# Side-chain swaps in a nanobody against a cupin protein

The target was a quercetin dioxygenase-like cupin family protein from Alphaproteobacteria.

Target sequence: MALAHAKPGEVIGLRDEQVGATRTAALVKTSSFEAVRLGVQAGREIPWHHVPKELTLFCISGDVVLRLETREIQLRAGDWVFLEGGARHALSAHVDSTLLLTIML

Starting nanobody, numbered sequentially along the chain: QVQLQESGGGLVQAGGSLRLSCAASGSTSSISGMGWYRQAPGKQREFVAISTSSGNRYAGSVKGRFTISRDNAKNTVYLQMNSLEPEDTAVYYCNVYKLYFEYWGQGTQVTVSA

The predicted pose of the binder on its target:
């Protein structure tokens, strides 16, 4: 089910105190970027894929493994990373986790 | 939006075989994984198998008996289930990833009688 997108200037609280399983939801999609509140449940994997332009991941809560072709990156609350366009990646989590994902368009 | 249609469930005797199919339609570009989960009465939904560009993966309980395959031209995933046991009785759900988003089918019942 699609959620209503954020309006310009609207404050969206990402400080939700629920740790763990939250549904993945698009927050906004503009001509330039898409922002997503990304949920990764413990024991689940978002399969390998890529997107054509840069992306960023900010771990809001939990403990996430970001897999790249050459290495794994651990993201814990407060950690931020970006990937170049075309970088193949997969995600899994040690505990239910929430991230802010921004995808350049 | 991705729409999923499962088929192929039914009643089979132990030792028998069934083949499940799940066809994806709608916005099917960039599907990165297609797979199957199952839920037995009174139990949590559990992983069965997934097919991705990196290969196929199976739950330990079905490895050697179940085979997942895909027809990318038809956006369809199949689960060949051989040597079925009563413990395999469950509703089987198709699961598809399009980039970061999951989609689920409505499920198909598989019943394995002793």

All structures and outcomes here were computed rather than measured, and real binding may differ.

## Round 1: F101Y

F101Y seemed to help predicted binding and became the reference. The CDR3 phenylalanine had rested against target T24 and V36. Tyrosine kept those contacts and added a hydrogen bond to target E34, so its hydroxyl probably accounted for the gain.

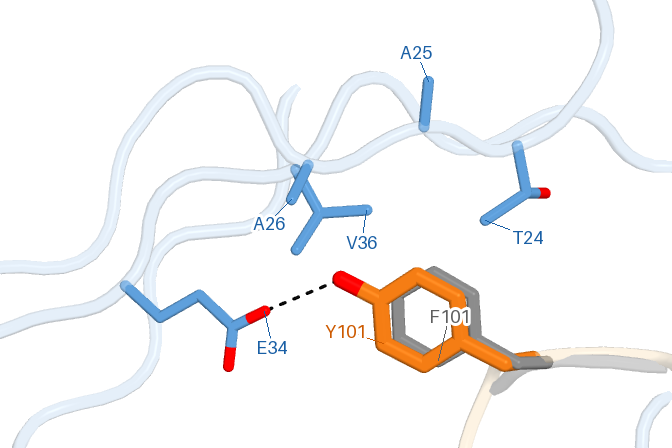
F101Y near target T24, E34 and V36, with the old side chain gray, the new one orange and target residues blue. Each close-up shows one of several predicted models, with close polar atoms joined by dashes; the text goes by what most predictions agree on, which may be fewer bonds.

## Round 2: S53D

S53D was expected to leave the complex about as strong, and was not kept. This CDR2 serine only grazed target R88, as did the aspartate, which formed no salt bridge despite the complementary charge.

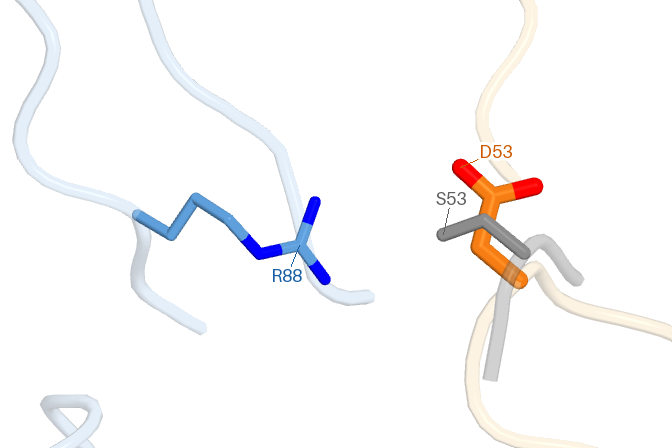
S53D beside target R88.

## Round 3: Y101H and E102Q

The Y101H and E102Q variant was predicted to bind far worse and could not be placed reliably. In the reference, Y101 hydrogen-bonded to target E34, and its CDR3 neighbor E102 formed a salt bridge with target R44. A smaller ring or the lost charge could have been responsible.

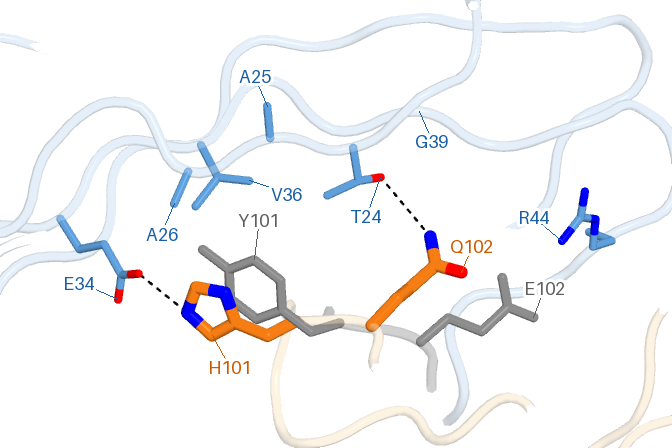
Y101H and E102Q with target T24, E34, V36 and R44.

## Round 4: Y101F and E102D

Y101F with E102D seemed to hurt predicted binding badly, leaving the pose uncertain. Phenylalanine gave up the bond to target E34, but had already sat at this interface in the starting design. Suspicion therefore also fell on aspartate, which is charged like glutamate but perhaps too short to reach target R44.

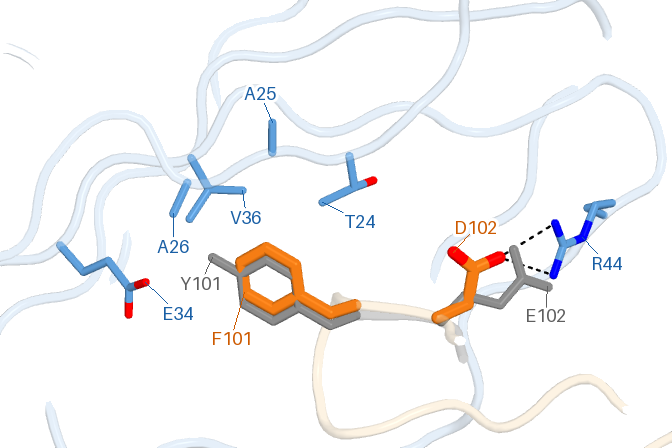
Y101F and E102D with target T24, E34, V36 and R44.

## Round 5: Y97K

Y97K was expected to weaken the complex greatly, and no dependable pose emerged. The CDR3 tyrosine had lain against target I46 and P47 and hydrogen-bonded to the backbone of target E45. Lysine presumably lacked the broad, flat face that this nonpolar patch favored.

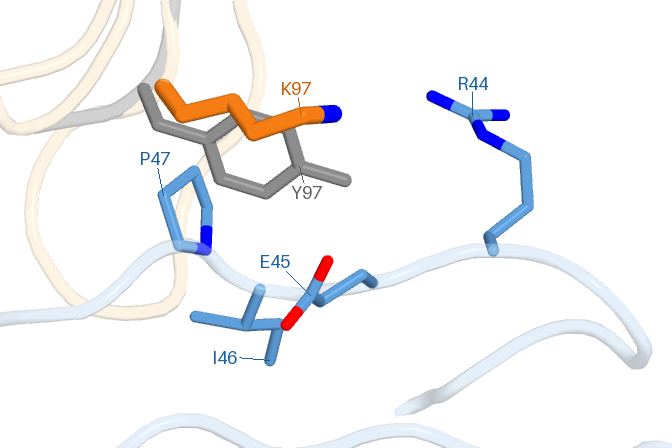
Y97K laid onto the earlier design's pose, near target R44, E45, I46 and P47.

## Round 6: S54T and Y101N

With S54T and Y101N, modelled binding was far worse and the placement unreliable. S54 in CDR2 had only brushed target W48 and R88, whereas Y101 engaged target T24, V36 and E34. Losing the ring seemed the likelier cause, although neither swap was tested alone.

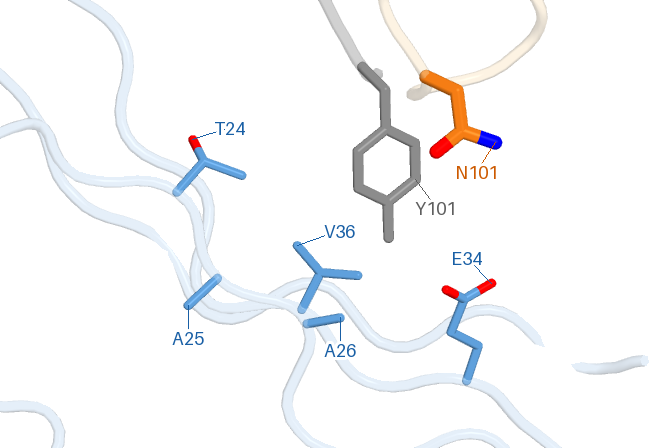
Y101N near target T24, E34 and V36.

## Round 7: S32R

S32R appeared very damaging to predicted binding and gave no trustworthy pose. The CDR1 serine sat just within reach of target P47, W48 and H49. Such light contacts did not explain the loss, though a long, charged arginine may have crowded that loop.

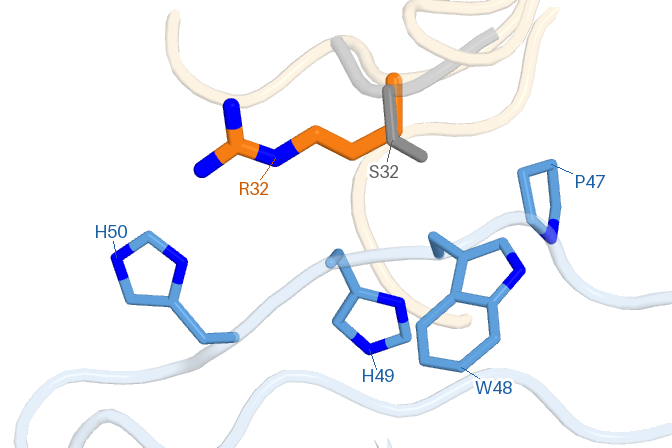
S32R beside target P47, W48, H49 and H50.

## Round 8: L99F and Y100F

L99F with Y100F was expected to weaken the complex severely, and the pose became uncertain. In CDR3, L99 had leaned on target H49 and V51. Y100 had nestled among target L38, I46, L101 and I103, while touching and hydrogen-bonding to target H49 and H89. Either the added bulk at 99 or the missing hydroxyl at 100 could have disturbed this fit.

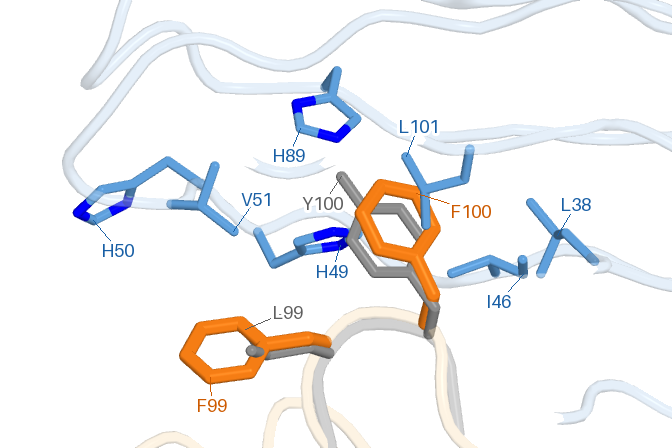
L99F and Y100F among target L38, I46, H49, V51, H89 and L101.

## Round 9: N95D

The N95D variant was predicted to bind about as well as the reference, which stayed in place. At the base of CDR3, a glancing contact with target R44 became a salt bridge. Binder E102 already paired with that arginine, so another acid may have added little.

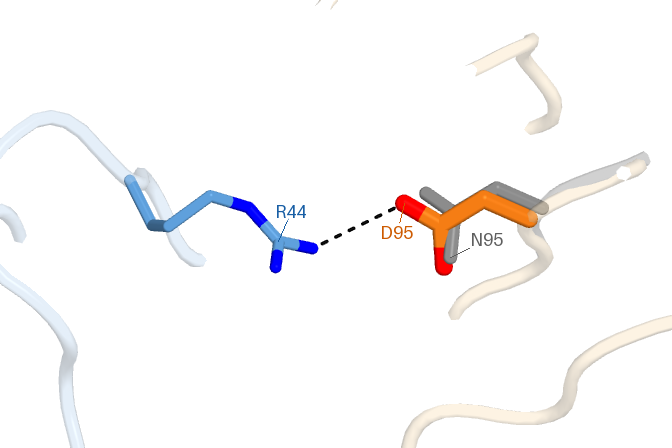
N95D beside target R44.

## Round 10: Y100Q

Y100Q seemed to hurt predicted binding greatly and left no credible pose. Glutamine can form hydrogen bonds, but probably could not fill the nonpolar pocket around target L38, L101 and I103 while also reaching target H49 and H89, as tyrosine had.

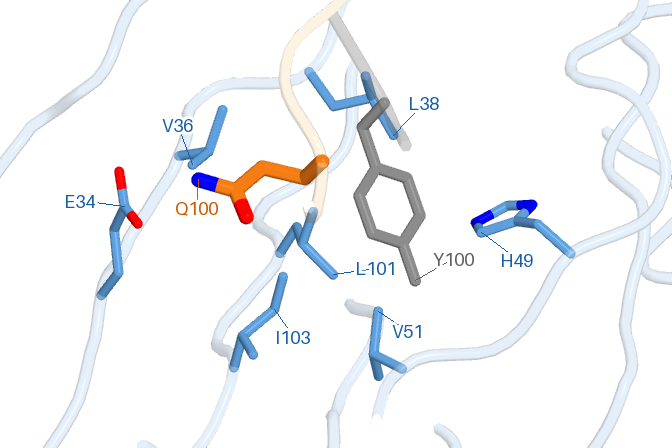
Y100Q among target V36, L38, H49, L101 and I103.

## Round 11: I50P and R57Y

Together, the CDR2 swaps I50P and R57Y were expected to weaken the complex. I50 had skimmed target P47 and R57 had formed a salt bridge with target E45, but neither replacement held a steady contact. Binder S53 gained hydrogen bonds to target E45 and W48, apparently too little to offset the lost bridge or any backbone strain from proline.

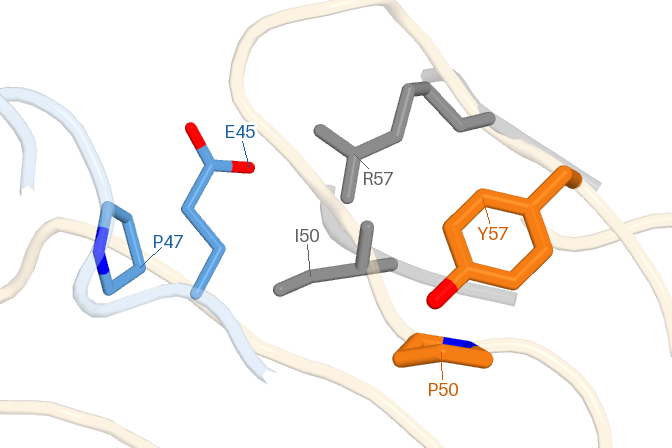
I50P and R57Y with target E45 and P47.

## Round 12: L99H

For L99H, the modelled interface bound worse. Histidine kept leucine's contacts with target H49 and V51 and added a hydrogen bond to the backbone of target H50, while binder Y101 settled against target E34. However, binder R57 lost its salt bridge to target E45, suggesting that the local gain came at a cost elsewhere.

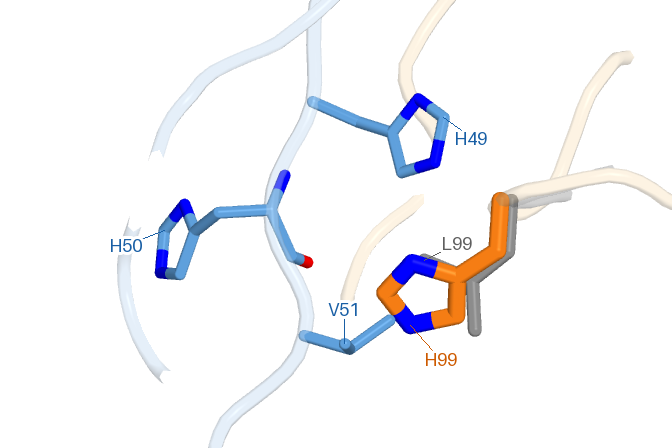
L99H beside target H49, H50 and V51.

## Round 13: S53K and L99F

S53K with L99F appeared to harm predicted binding severely, with no settled pose. Lysine put a positive charge where serine had grazed target R88, and phenylalanine enlarged the side chain that met target H49 and V51. Both variants containing L99F had now fared badly, which cast doubt on the ring without isolating it.

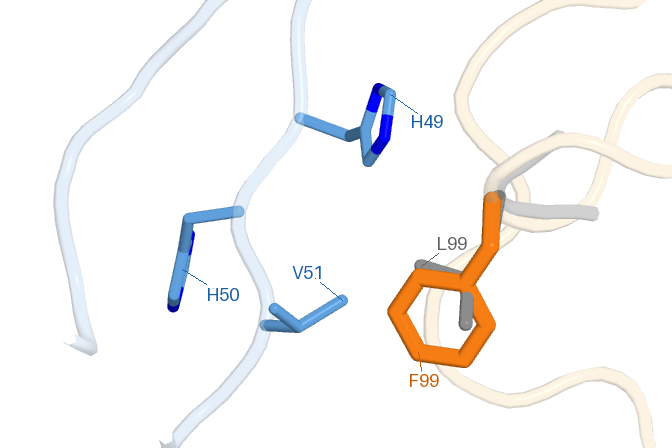
L99F beside target H49, H50 and V51.

## Round 14: T52D

T52D was expected to strengthen the complex and became the reference. The CDR2 threonine had rested on target P47. Aspartate also met target W48 and hydrogen-bonded to its backbone, a good partner for a carboxylate. Binder S32, I50 and S54 gained firmer contact with target H49, P47 and W48, respectively, suggesting that the whole region sat more snugly.

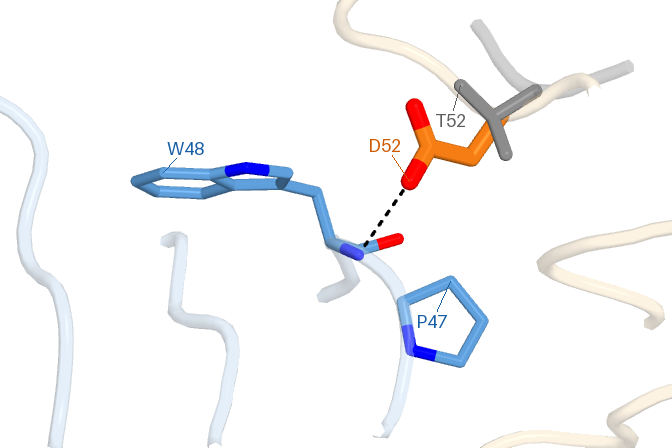
T52D beside target P47 and W48.

## Round 15: S54G

The S54G variant showed essentially unchanged predicted binding and was set aside. Removing the serine side chain loosened contact with target W48, so that contact apparently contributed little.

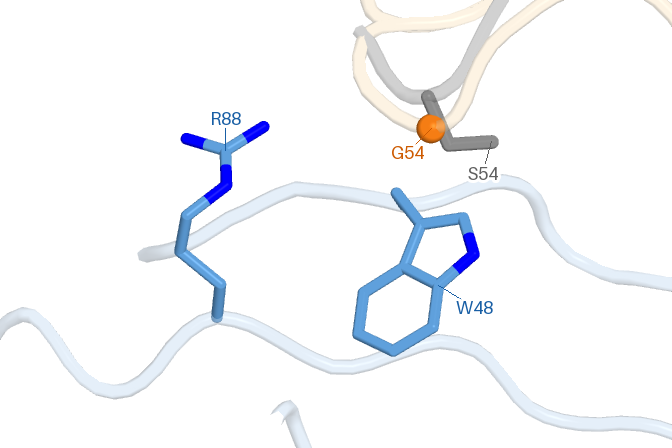
S54G near target W48 and R88.

## Round 16: S54G and Y97W

S54G with Y97W seemed to help predicted binding, and both swaps entered the reference. Glycine again only brushed target W48, along with R88, and binder S32 eased away from target H49. Since S54G alone had been neutral, the gain probably came from tryptophan, which covered target I46 and P47 as tyrosine had, but with a broader ring system.

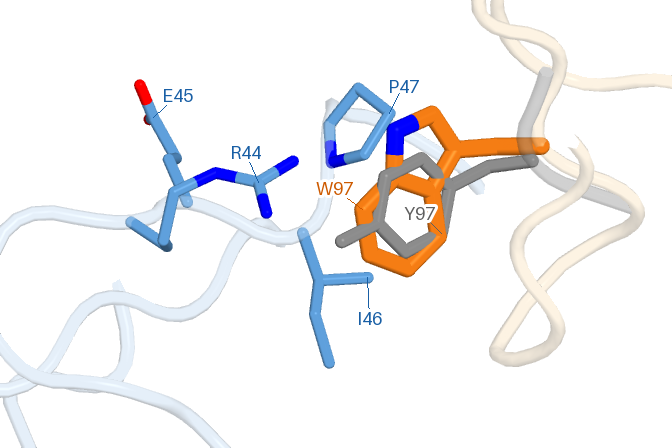
Y97W near target R44, E45, I46 and P47.

## Round 17: G54Y and Y100L

G54Y with Y100L was expected to weaken the complex drastically and could not be positioned with confidence. Leucine was suitably nonpolar for the pocket, but could not replace Y100's hydrogen bonds to target H49 and H89. Tyrosine at 54 also added bulk near target W48 and R88, so the cause remained ambiguous.

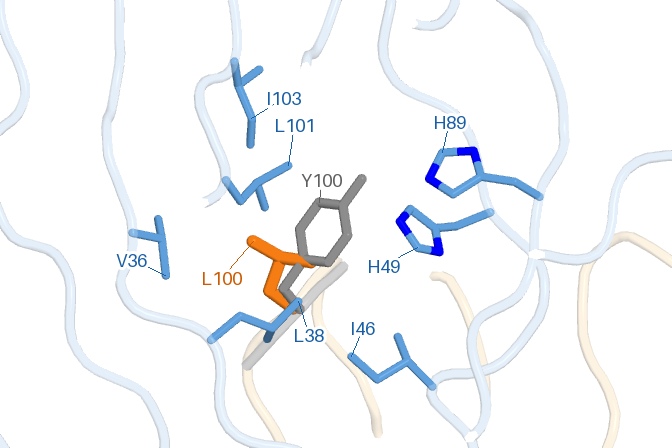
Y100L among target L38, I46, H49, H89, L101 and I103.

## Round 18: S53D and G54N

The S53D and G54N variant was predicted to bind better and became the reference. S53 had by then been hydrogen-bonding to target R88. D53 kept the bond from its own backbone to R88, lay against target W48, H49 and R88, and added hydrogen bonds to the target's W48 backbone and to both the backbone and side chain of H50. N54 rested on target W48, which glycine had hardly reached. S53D had been neutral in round 2, so any benefit from it probably depended on N54 or on the swaps adopted since.

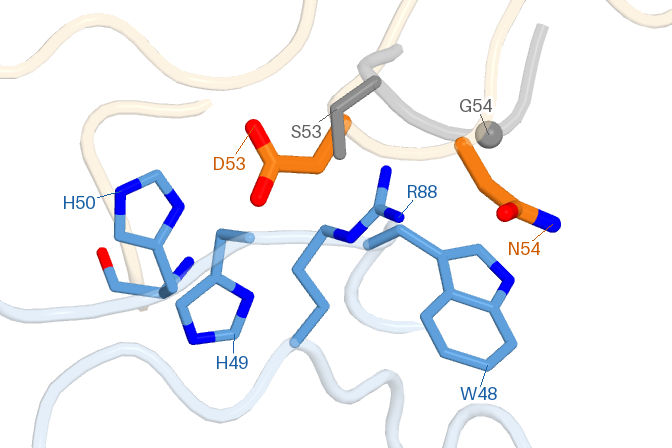
S53D and G54N with target W48, H49, H50 and R88.

## The final design

The best design carried T52D, S53D, S54N, Y97W and F101Y relative to the start. It was predicted to bind far better, with a confidently modelled interface.

Final sequence: QVQLQESGGGLVQAGGSLRLSCAASGSTSSISGMGWYRQAPGKQREFVAISDDNGNRYAGSVKGRFTISRDNAKNTVYLQMNSLEPEDTAVYYCNVWKLYYEYWGQGTQVTVSA

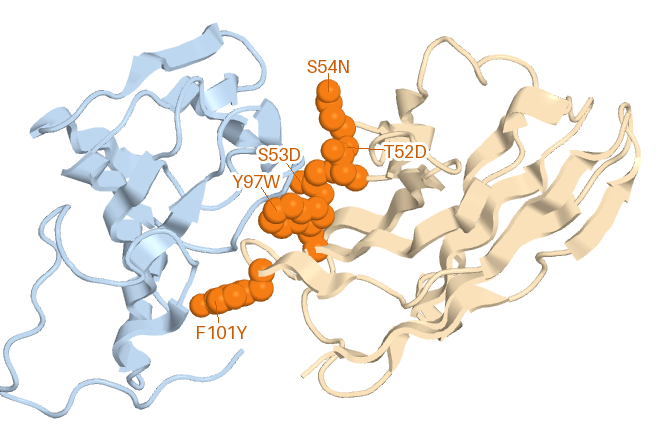
The final complex, with the target pale blue, the binder pale orange and side chains that differ from the start as orange spheres.

## What the target wants from a binder

The predictions favored an aromatic CDR3. Binder Y100 supplied both a ring for the pocket of target L38, I46, L101 and I103 and hydrogen bonds to target H49 and H89. Position 97 suited a broad ring, preferably tryptophan, over target I46 and P47. Position 101 suited tyrosine, which bonded to target E34 and finally rested on target M1 and T24. Leucine remained the best choice tried at 99, against target H49 and V51.

In CDR2, the predictions favored short polar side chains along the target loop from P47 to H50: aspartate at 52, then aspartate and asparagine together at 53 and 54. The best design also retained salt bridges from binder R57 to target E45 and from binder E102 to target R44.

The swaps to avoid were arginine at 32, lysine at 97, histidine at 99 and glutamine at 100. Evidence from paired swaps also argued, less firmly, against phenylalanine at 99, other replacements of Y100, smaller residues at 101 and changes to R57 or E102. An extra hydrogen bond or salt bridge did not by itself ensure better predicted binding.